# Reading a nanobody interface on a DUF86 protein

Our target was a bacterial DUF86 domain-containing protein, possibly just one domain of it. The binding site spanned several helices and a connecting loop, with hydrophobic and acidic side chains close together.

Here is the target sequence: MSRSLKLYLEDILNSIRKIKSYTNQMTQAELSEDELKFDAVVYNLQIIGEATKNIPEDIRDRQIHIEWKKIIALRNIITHAYFSIDDEIVWDIIQTKLDPLKTCIELILKTENLEDNNEL

And here is the starting nanobody: EVQLLESGGGEVQPGGSLRLSCAASGFTFSDSWMSWYRQAPGKQREWVSVIDDEGDELYAESVKGRFTISRDNAKNTLYLQMSSLRAEDTAVYYCARREKIGERSLERSWGQGTLVTVKP

Predicted complex (target, then binder):
Amino acid sequence: MSRSLKLYLEDILNSIRKIKSYTNQMTQAELSEDELKFDAVVYNLQIIGEATKNIPEDIRDRQIHIEWKKIIALRNIITHAYFSIDDEIVWDIIQTKLDPLKTCIELILKTENLEDNNEL
Amino acid sequence: EVQLLESGGGEVQPGGSLRLSCAASGFTFSDSWMSWYRQAPGKQREWVSVIDDEGDELYAESVKGRFTISRDNAKNTLYLQMSSLRAEDTAVYYCARREKIGERSLERSWGQGTLVTVKP
């Protein structure tokens, strides 16, 4: 059991939470025009991408019910240099891709015994 | 001059399949991110899919699992394989090329579109 794996997974979850908080009740146009919030969203997406790169391949082999092709494609897109200037792709990721990713990461934490046992 | 020429649209029954093509010229196709968009009558244009220069693919949630984007860099051609078509997929489909024109500025070159009609 790797402590660094738990930290990477928690980094992903924390950045998802921040993005959801920053963009709550916004429209795409409002986000695109709010340079400070847009930059904060992109920054947190890059954290998600970098942390996702650190999920070991043996985790992928054990978590056979997770659609890894989709997670890897998302990771590669959000770490690509041109990603951060396409508002429509950023908006779609926020609206449709983060919650499924969150669910996958929470499942990994649970099934790899990385959750805090103090909660019972 | 950038040119994008879509083809392959037509009428199809629900559950049917179509393959759209986009012939590209006037730019270095293999270095470009390419996208499909669609616009149904009376609706805003919406993003459908993107493929980056490394071949990574991302899809809008509404088409996930039914559409496949691909590229042939030798033929300068972008494809969209559409299957399990539904009435709500009826739209004019546009090929788009992304070009960075500034730090946070993106210009898209558009084709003229190809009509896909899924019979009710």

Residues are numbered sequentially along each chain, without an antibody numbering scheme. Every structure and binding effect here was computed, and none was measured.

Let's look at the starting model. The binder's W33, W47, V50 and L58 covered a largely hydrophobic surface that included target I77, I89 and I93. From CDR3, the binder's third variable loop, R98 and R108 reached target D86, with R108 also meeting target E88. Each variant was built on the best design so far and compared with it.

## 1. R104S

R104S, in CDR3, came out behind in the prediction. The arginine had rested against target F38 and formed a salt bridge with target D39, whereas serine kept no lasting contact. Binder I101 gained a backbone hydrogen bond to target F83, which apparently did not make up for the loss.

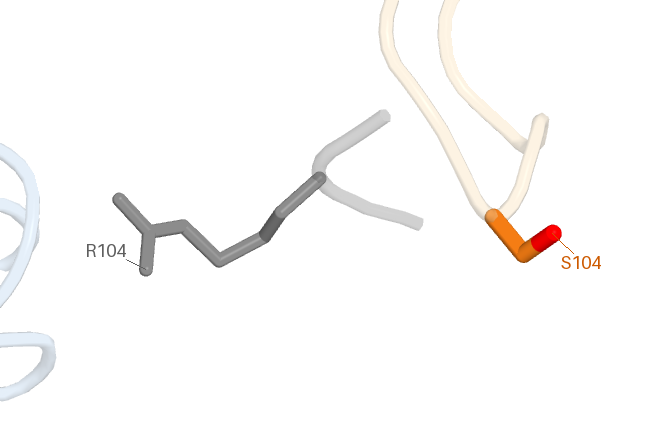
R104S with the old binder laid onto the new pose, the old side chain gray and the new one orange; target residues, blue in these close-ups, are too distant to be drawn. The close-ups each come from a single predicted structure, whose polar contacts are dashed; the text counts only contacts that most of the models share.

## 2. W33S/L58V

The prediction put W33S/L58V far behind. In CDR1, W33 had covered target I77, H80 and F83, while L58 in CDR2 lay against target L74, I77, I93 and K97. The variant could not be placed reliably. Shrinking both side chains probably removed too much hydrophobic surface, though their effects cannot be separated.

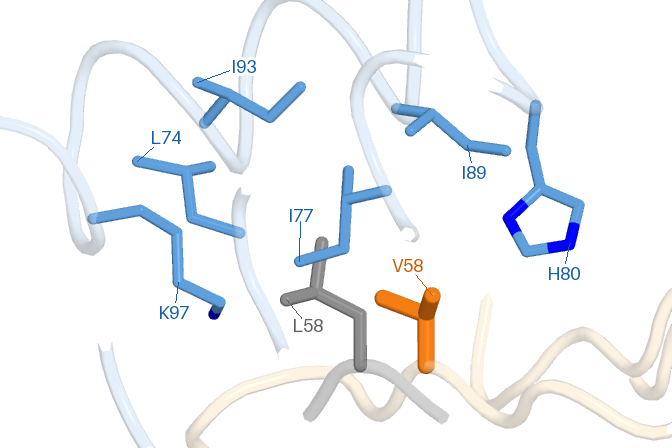
L58V beside target L74, I77, I93 and K97.

## 3. K100W/L106I

With K100W/L106I, both in CDR3, the design fell behind in the prediction. K100 had leaned on target Y82, and L106 on target I85 and D86. The new pose was uncertain, so we can only suspect that a bulky ring or a side chain branching nearer the backbone suited the loop poorly.

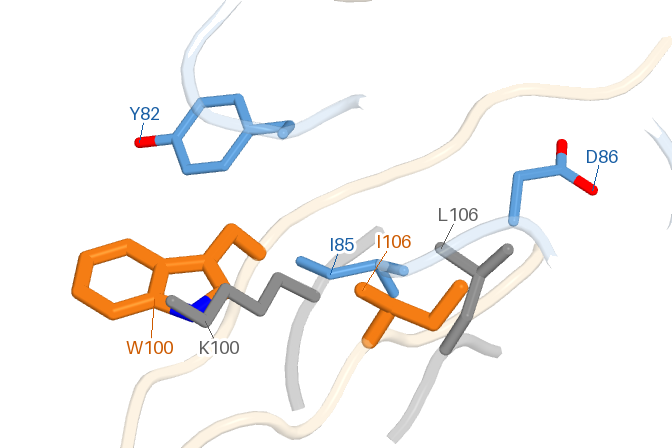
K100W/L106I with target Y82, I85 and D86.

## 4. D52L/R108S

D52L/R108S landed far behind in the prediction. D52, in CDR2, had only grazed target I77, but R108 had formed salt bridges with target D86 and E88. No dependable pose emerged. Losing a positive charge beside those acids is a plausible cause, although the new leucine may also have contributed.

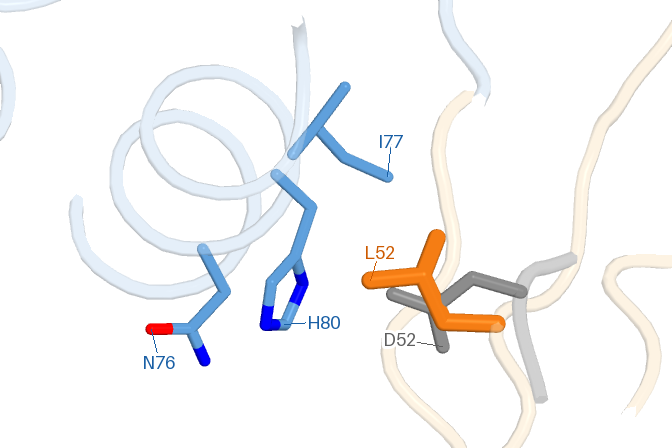
D52L near target N76, I77 and H80.

## 5. L58P/R98H

The pair L58P/R98H came out a long way behind in the prediction. L58 had sat in the hydrophobic patch around target I77 and I93, and R98 had paired with target D86. The new contacts could not be established. Proline can distort a strand and histidine is mostly uncharged, so either edit could have been costly.

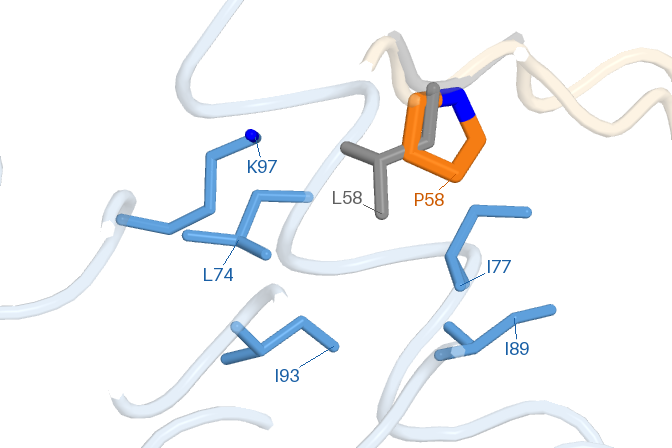
L58P, with the variant laid onto the earlier design's pose, among target L74, I77, I93 and K97.

## 6. E103R/S105N

E103R/S105N, in CDR3, came out ahead in the prediction and became the best design so far. Both old residues had brushed target I85. Now R103 just reached target F83, N105 had no persistent partner, and binder L106 left target D86. These contacts do not explain the gain, though a more positive loop may have suited the nearby acids.

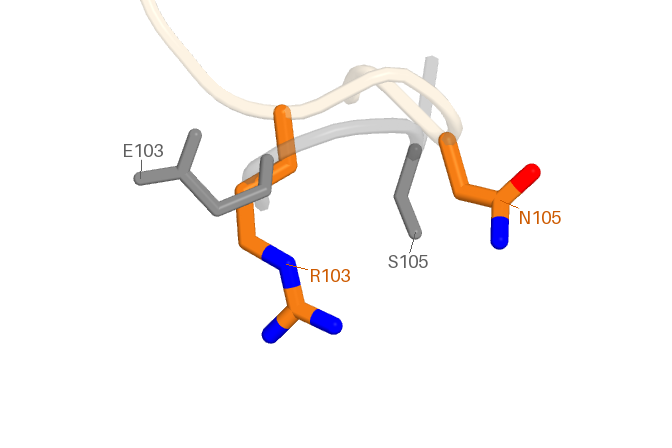
E103R/S105N, with no target residue near enough to be drawn.

## 7. V50F/D56S

In CDR2, V50F/D56S put the design far behind in the prediction. V50 had touched target I89, while D56 had hydrogen-bonded to target N76 and rested against target A73 and I77. Without a trustworthy pose, we can only infer that phenylalanine crowded the interface, that serine was too short, or both.

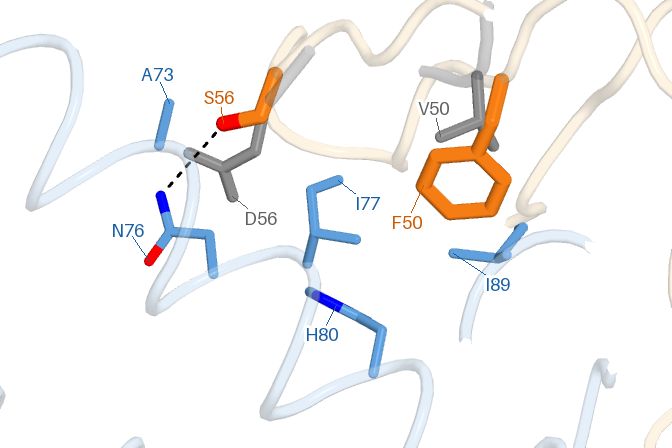
V50F/D56S with target A73, N76, I77 and I89.

## 8. W33I/R98E/R104Y/R108N

W33I/R98E/R104Y/R108N finished far behind in the prediction. W33 had covered target I77 and H80, and the arginines had between them formed salt bridges with target D86, D87 and E88. The variant's placement was unresolved. Removing those positive charges and adding a glutamate probably suited this acidic stretch badly, but no single edit can take the blame.

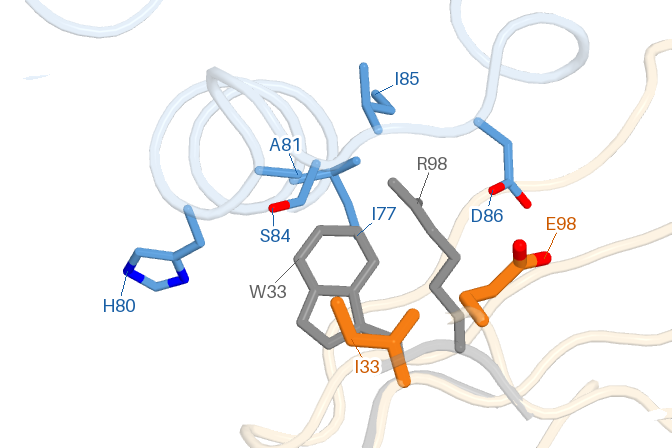
W33I/R98E, with the variant laid onto the earlier design's pose, beside target I77, H80, S84 and D86.

## 9. S35T/D56R/L58K/R98E

The prediction left S35T/D56R/L58K/R98E far behind. S35, in CDR1, had lacked a regular partner, but D56 had bonded to target N76, L58 had lain against target I77 and I93, and R98 had paired with target D86. No credible pose was found. Possible costs included burying a lysine among hydrophobic residues and setting one acid against another.

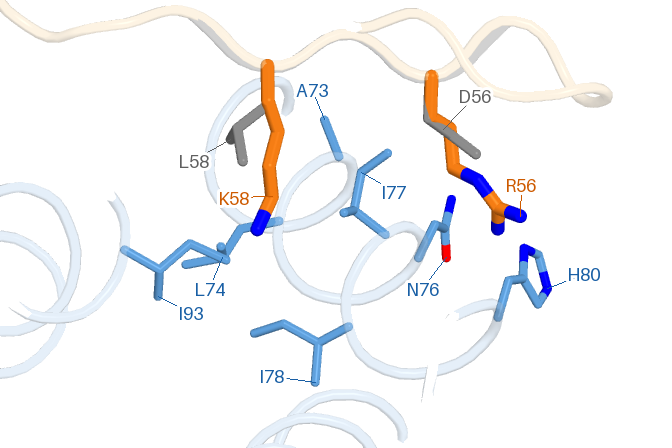
D56R/L58K, with the variant laid onto the earlier design's pose, near target L74, N76, I77 and I93.

## 10. W33Y/K100L

W33Y/K100L came out behind in the prediction. Tryptophan had covered target I77 and H80, whereas tyrosine met target A81 and hydrogen-bonded to its backbone. Leucine reached target F83 and S84, where K100 had by now made no stable contact. These additions perhaps failed to replace the larger ring's coverage, and binder D56 also lost touch with target A73.

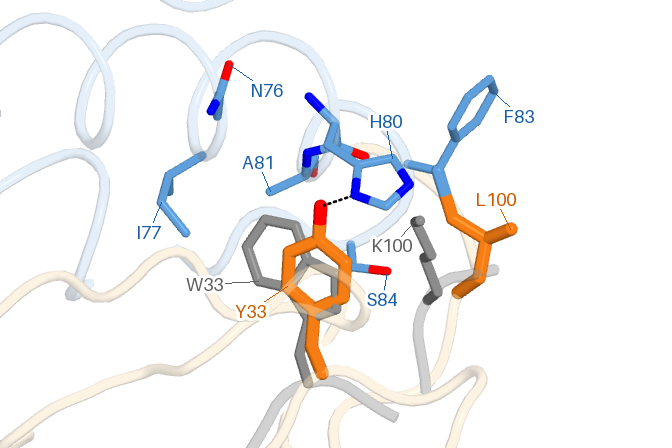
W33Y/K100L with target I77, H80, A81, F83 and S84.

## 11. L106A

The single CDR3 edit L106A moved ahead in the prediction and was carried forward. Leucine had rested on target S84, while alanine held no consistent contact. Binder R98 also lost its hydrogen bond to the backbone of target S84. Those losses do not explain an improvement; perhaps the smaller side chain let the loop settle more easily.

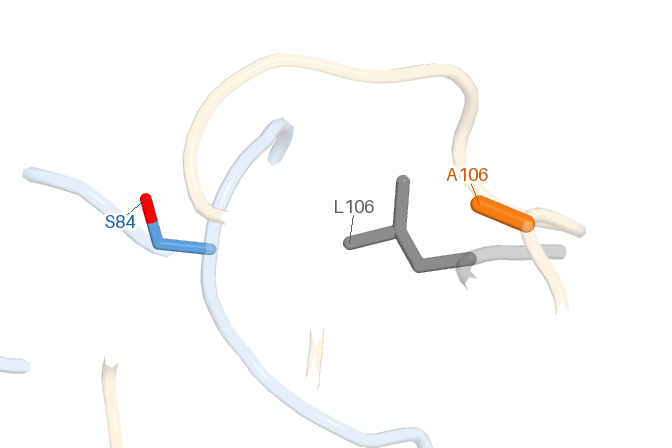
L106A next to target S84.

## 12. D52N/R98M

D52N/R98M came out about level in the prediction and was not kept. Position 52 stayed at the fringe of target I77. Methionine gave up the salt bridge to target D86 for light contacts around target I85, while the binder's framework W47 gained a backbone hydrogen bond to target E88. Gains and losses may have roughly cancelled.

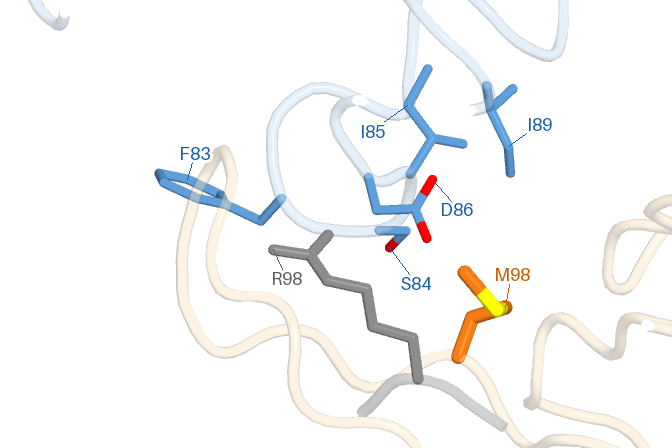
R98M among target F83, S84, I85, D86 and I89.

## 13. R98I/R108K

With R98I/R108K, the design dropped behind in the prediction. Position 98 exchanged its salt bridge with target D86 for contact with target S84. Lysine at 108 still paired with target D86 but no longer with target E88. Thinning the charge pairing at both positions together may have been the cost.

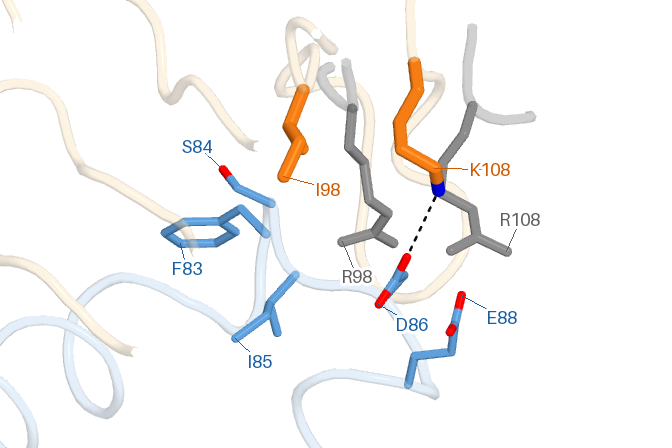
R98I/R108K with target S84, D86 and E88.

## 14. S35G/D56E/R98L/G102S

S35G/D56E/R98L/G102S ended up far behind in the prediction. Glutamate at 56 still touched target N76 but lost aspartate's hydrogen bond and its contacts with target A73 and I77. Leucine at 98 could not form the salt bridge to target D86, and binder R104 lost target S32, F38 and D87. Positions 35 and 102 made at most glancing contacts before and after. The damage was probably spread across the interface.

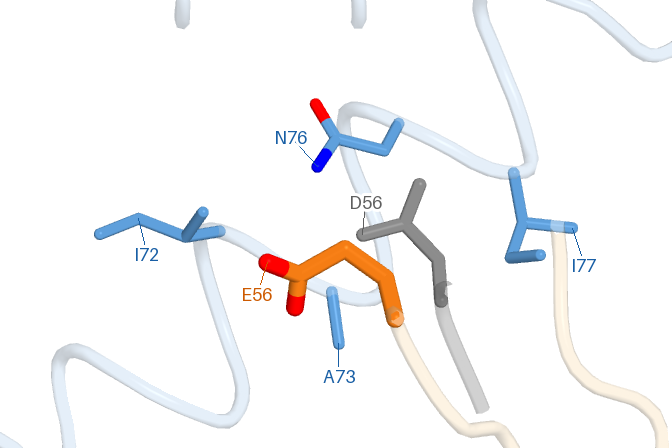
D56E beside target I72, A73, N76 and I77.

## 15. V50I/D52N/I101S/R108K

The prediction placed V50I/D52N/I101S/R108K ahead, making it the best design so far. Valine's contact with target I89 gave way to lighter, wider isoleucine contacts with target I77, S84, I85 and I89. N52 and S101 only skimmed the target, and K108 kept the salt bridge to target D86 while losing target E88.

In the framework, binder W47 gained a backbone hydrogen bond to target E88, and binder E61 a salt bridge with target K97. Binder K64 also no longer sat near the like charge of target K70. A small shift in seating may explain the gain, but we cannot assign it to one edit.

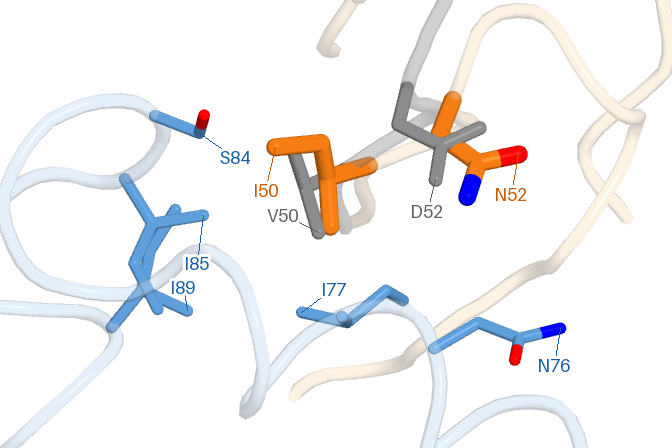
V50I/D52N with target N76, I77, S84, I85 and I89.

## 16. S101T/K108N

S101T/K108N, in CDR3, fell behind in the prediction. Position 101 lost its faint contact with target F83. Asparagine at 108 merely brushed target D86, where lysine had formed a salt bridge, and the pairings of binder E61 with target K97 and binder R104 with target D87 also disappeared. This suggests that positive charge at 108 mattered, although that edit was not tested alone.

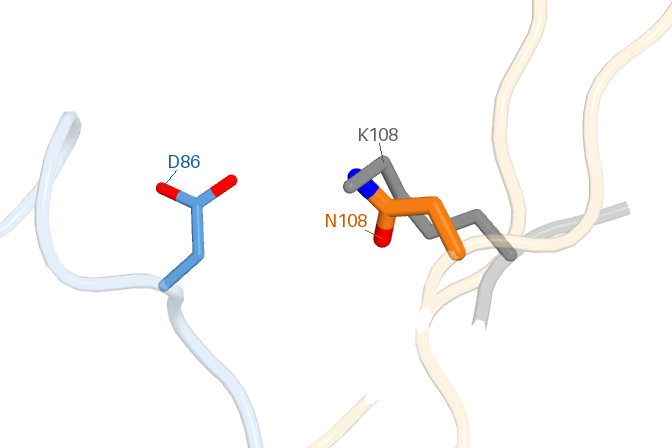
K108N next to target D86.

## 17. R98M/K100D

R98M/K100D came out ahead in the prediction, and both edits were kept. Methionine stayed against target I85 but gave up arginine's salt bridge to target D86 and hydrogen bond to the backbone of target F83. Aspartate at 100 settled against target F83, where lysine had been unengaged, and binder N105 gained a backbone-to-backbone hydrogen bond with target Y82. Since R98M had come out level alongside D52N, the benefit may have depended on K100D or on the changed background.

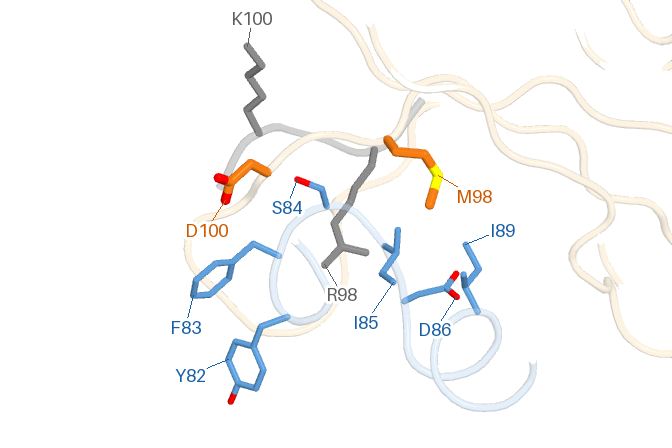
R98M/K100D with target Y82, F83, I85 and D86.

## 18. R104G

R104G came out neither ahead nor behind in the prediction, so arginine stayed. It had contacted target S32, F38 and Y82 and paired with target D87, whereas glycine only grazed target F38 and Y82. Binder N105 moved against target F38 and binder M98 against target D86, possibly compensating. Given the earlier cost of R104S, this arginine's value may have depended on the surrounding loop.

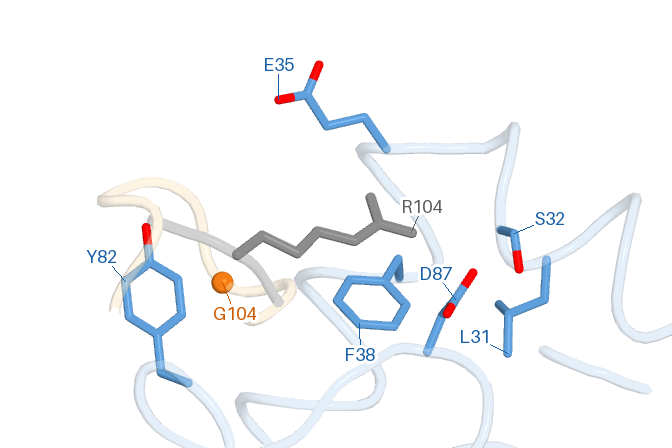
R104G among target S32, F38, Y82 and D87.

## 19. Y59W/M98D

The prediction put Y59W/M98D behind. Position 59, in CDR2, kept its backbone hydrogen bond to target K97. Aspartate at 98 lost methionine's contact with target I85 and scarcely reached target S84, while binder D100 came off target F83. An acid near target D86 was probably unwelcome, though the tryptophan may have played a part.

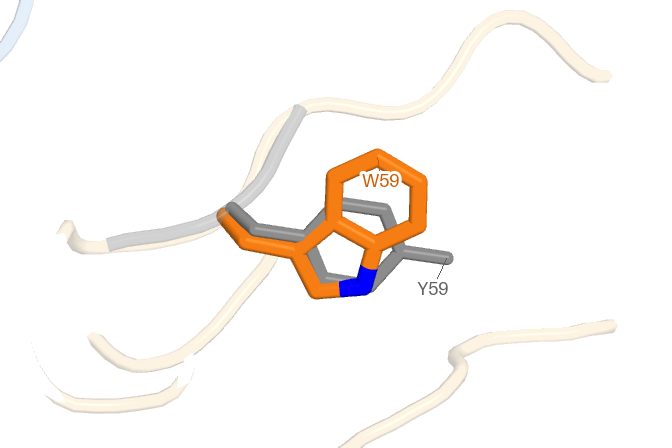
Y59W, with no target residue close enough to be shown.

## What this target wants from a binder

The best design overall was variant 17, which came out far ahead of the start in the prediction and had a confidently modelled interface. It carried V50I/D52N/R98M/K100D/I101S/E103R/S105N/L106A/R108K.

Here is its sequence: EVQLLESGGGEVQPGGSLRLSCAASGFTFSDSWMSWYRQAPGKQREWVSIINDEGDELYAESVKGRFTISRDNAKNTLYLQMSSLRAEDTAVYYCARMEDSGRRNAEKSWGQGTLVTVKP

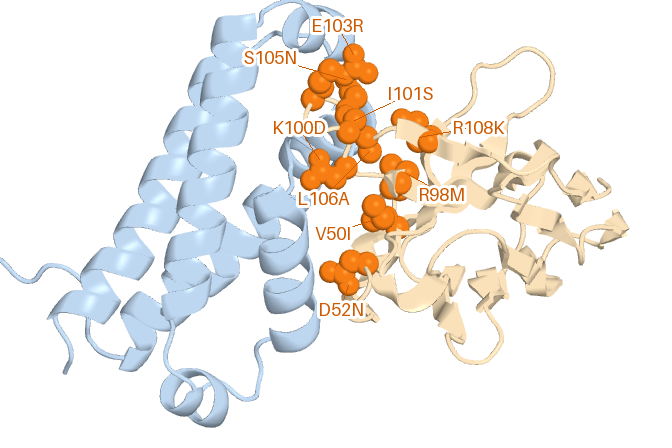
The whole final complex, with the target pale blue, the binder pale orange and the side chains that differ from the start as orange spheres.

So what should we take away? The predictions favored large hydrophobic side chains over the target's helices: binder W33 against target I77 and H80, binder L58 against target I77 and I93, and the unedited binder W47 against target I89. Beside them, they favored aspartate at binder position 56, hydrogen-bonded to target N76. Every variant that changed binder 33, 56 or 58 fell behind, though always in company with other edits.

In CDR3, the predictions favored a positive side chain at 108, either arginine or lysine, facing target D86. Binder position 98 accommodated arginine paired with target D86 or methionine against target I85. At binder 106, small alanine was preferred to leucine, the only gain isolated to one edit. In the final model, binder N105 and A106 made backbone hydrogen bonds with target Y82 and I85 respectively, suggesting that a close fit between the loops mattered. Binder R104 looked well connected, yet glycine could replace it in that setting.

The predictions argued for avoiding combinations that shrank the hydrophobic core, put proline or charge at binder 58, placed a bulky ring at 50, introduced an acid at 98 or neutralized 108. They favored a binder that covered the hydrophobic patch, offered target D86 a positive partner and let CDR3 lie close along the target's loop.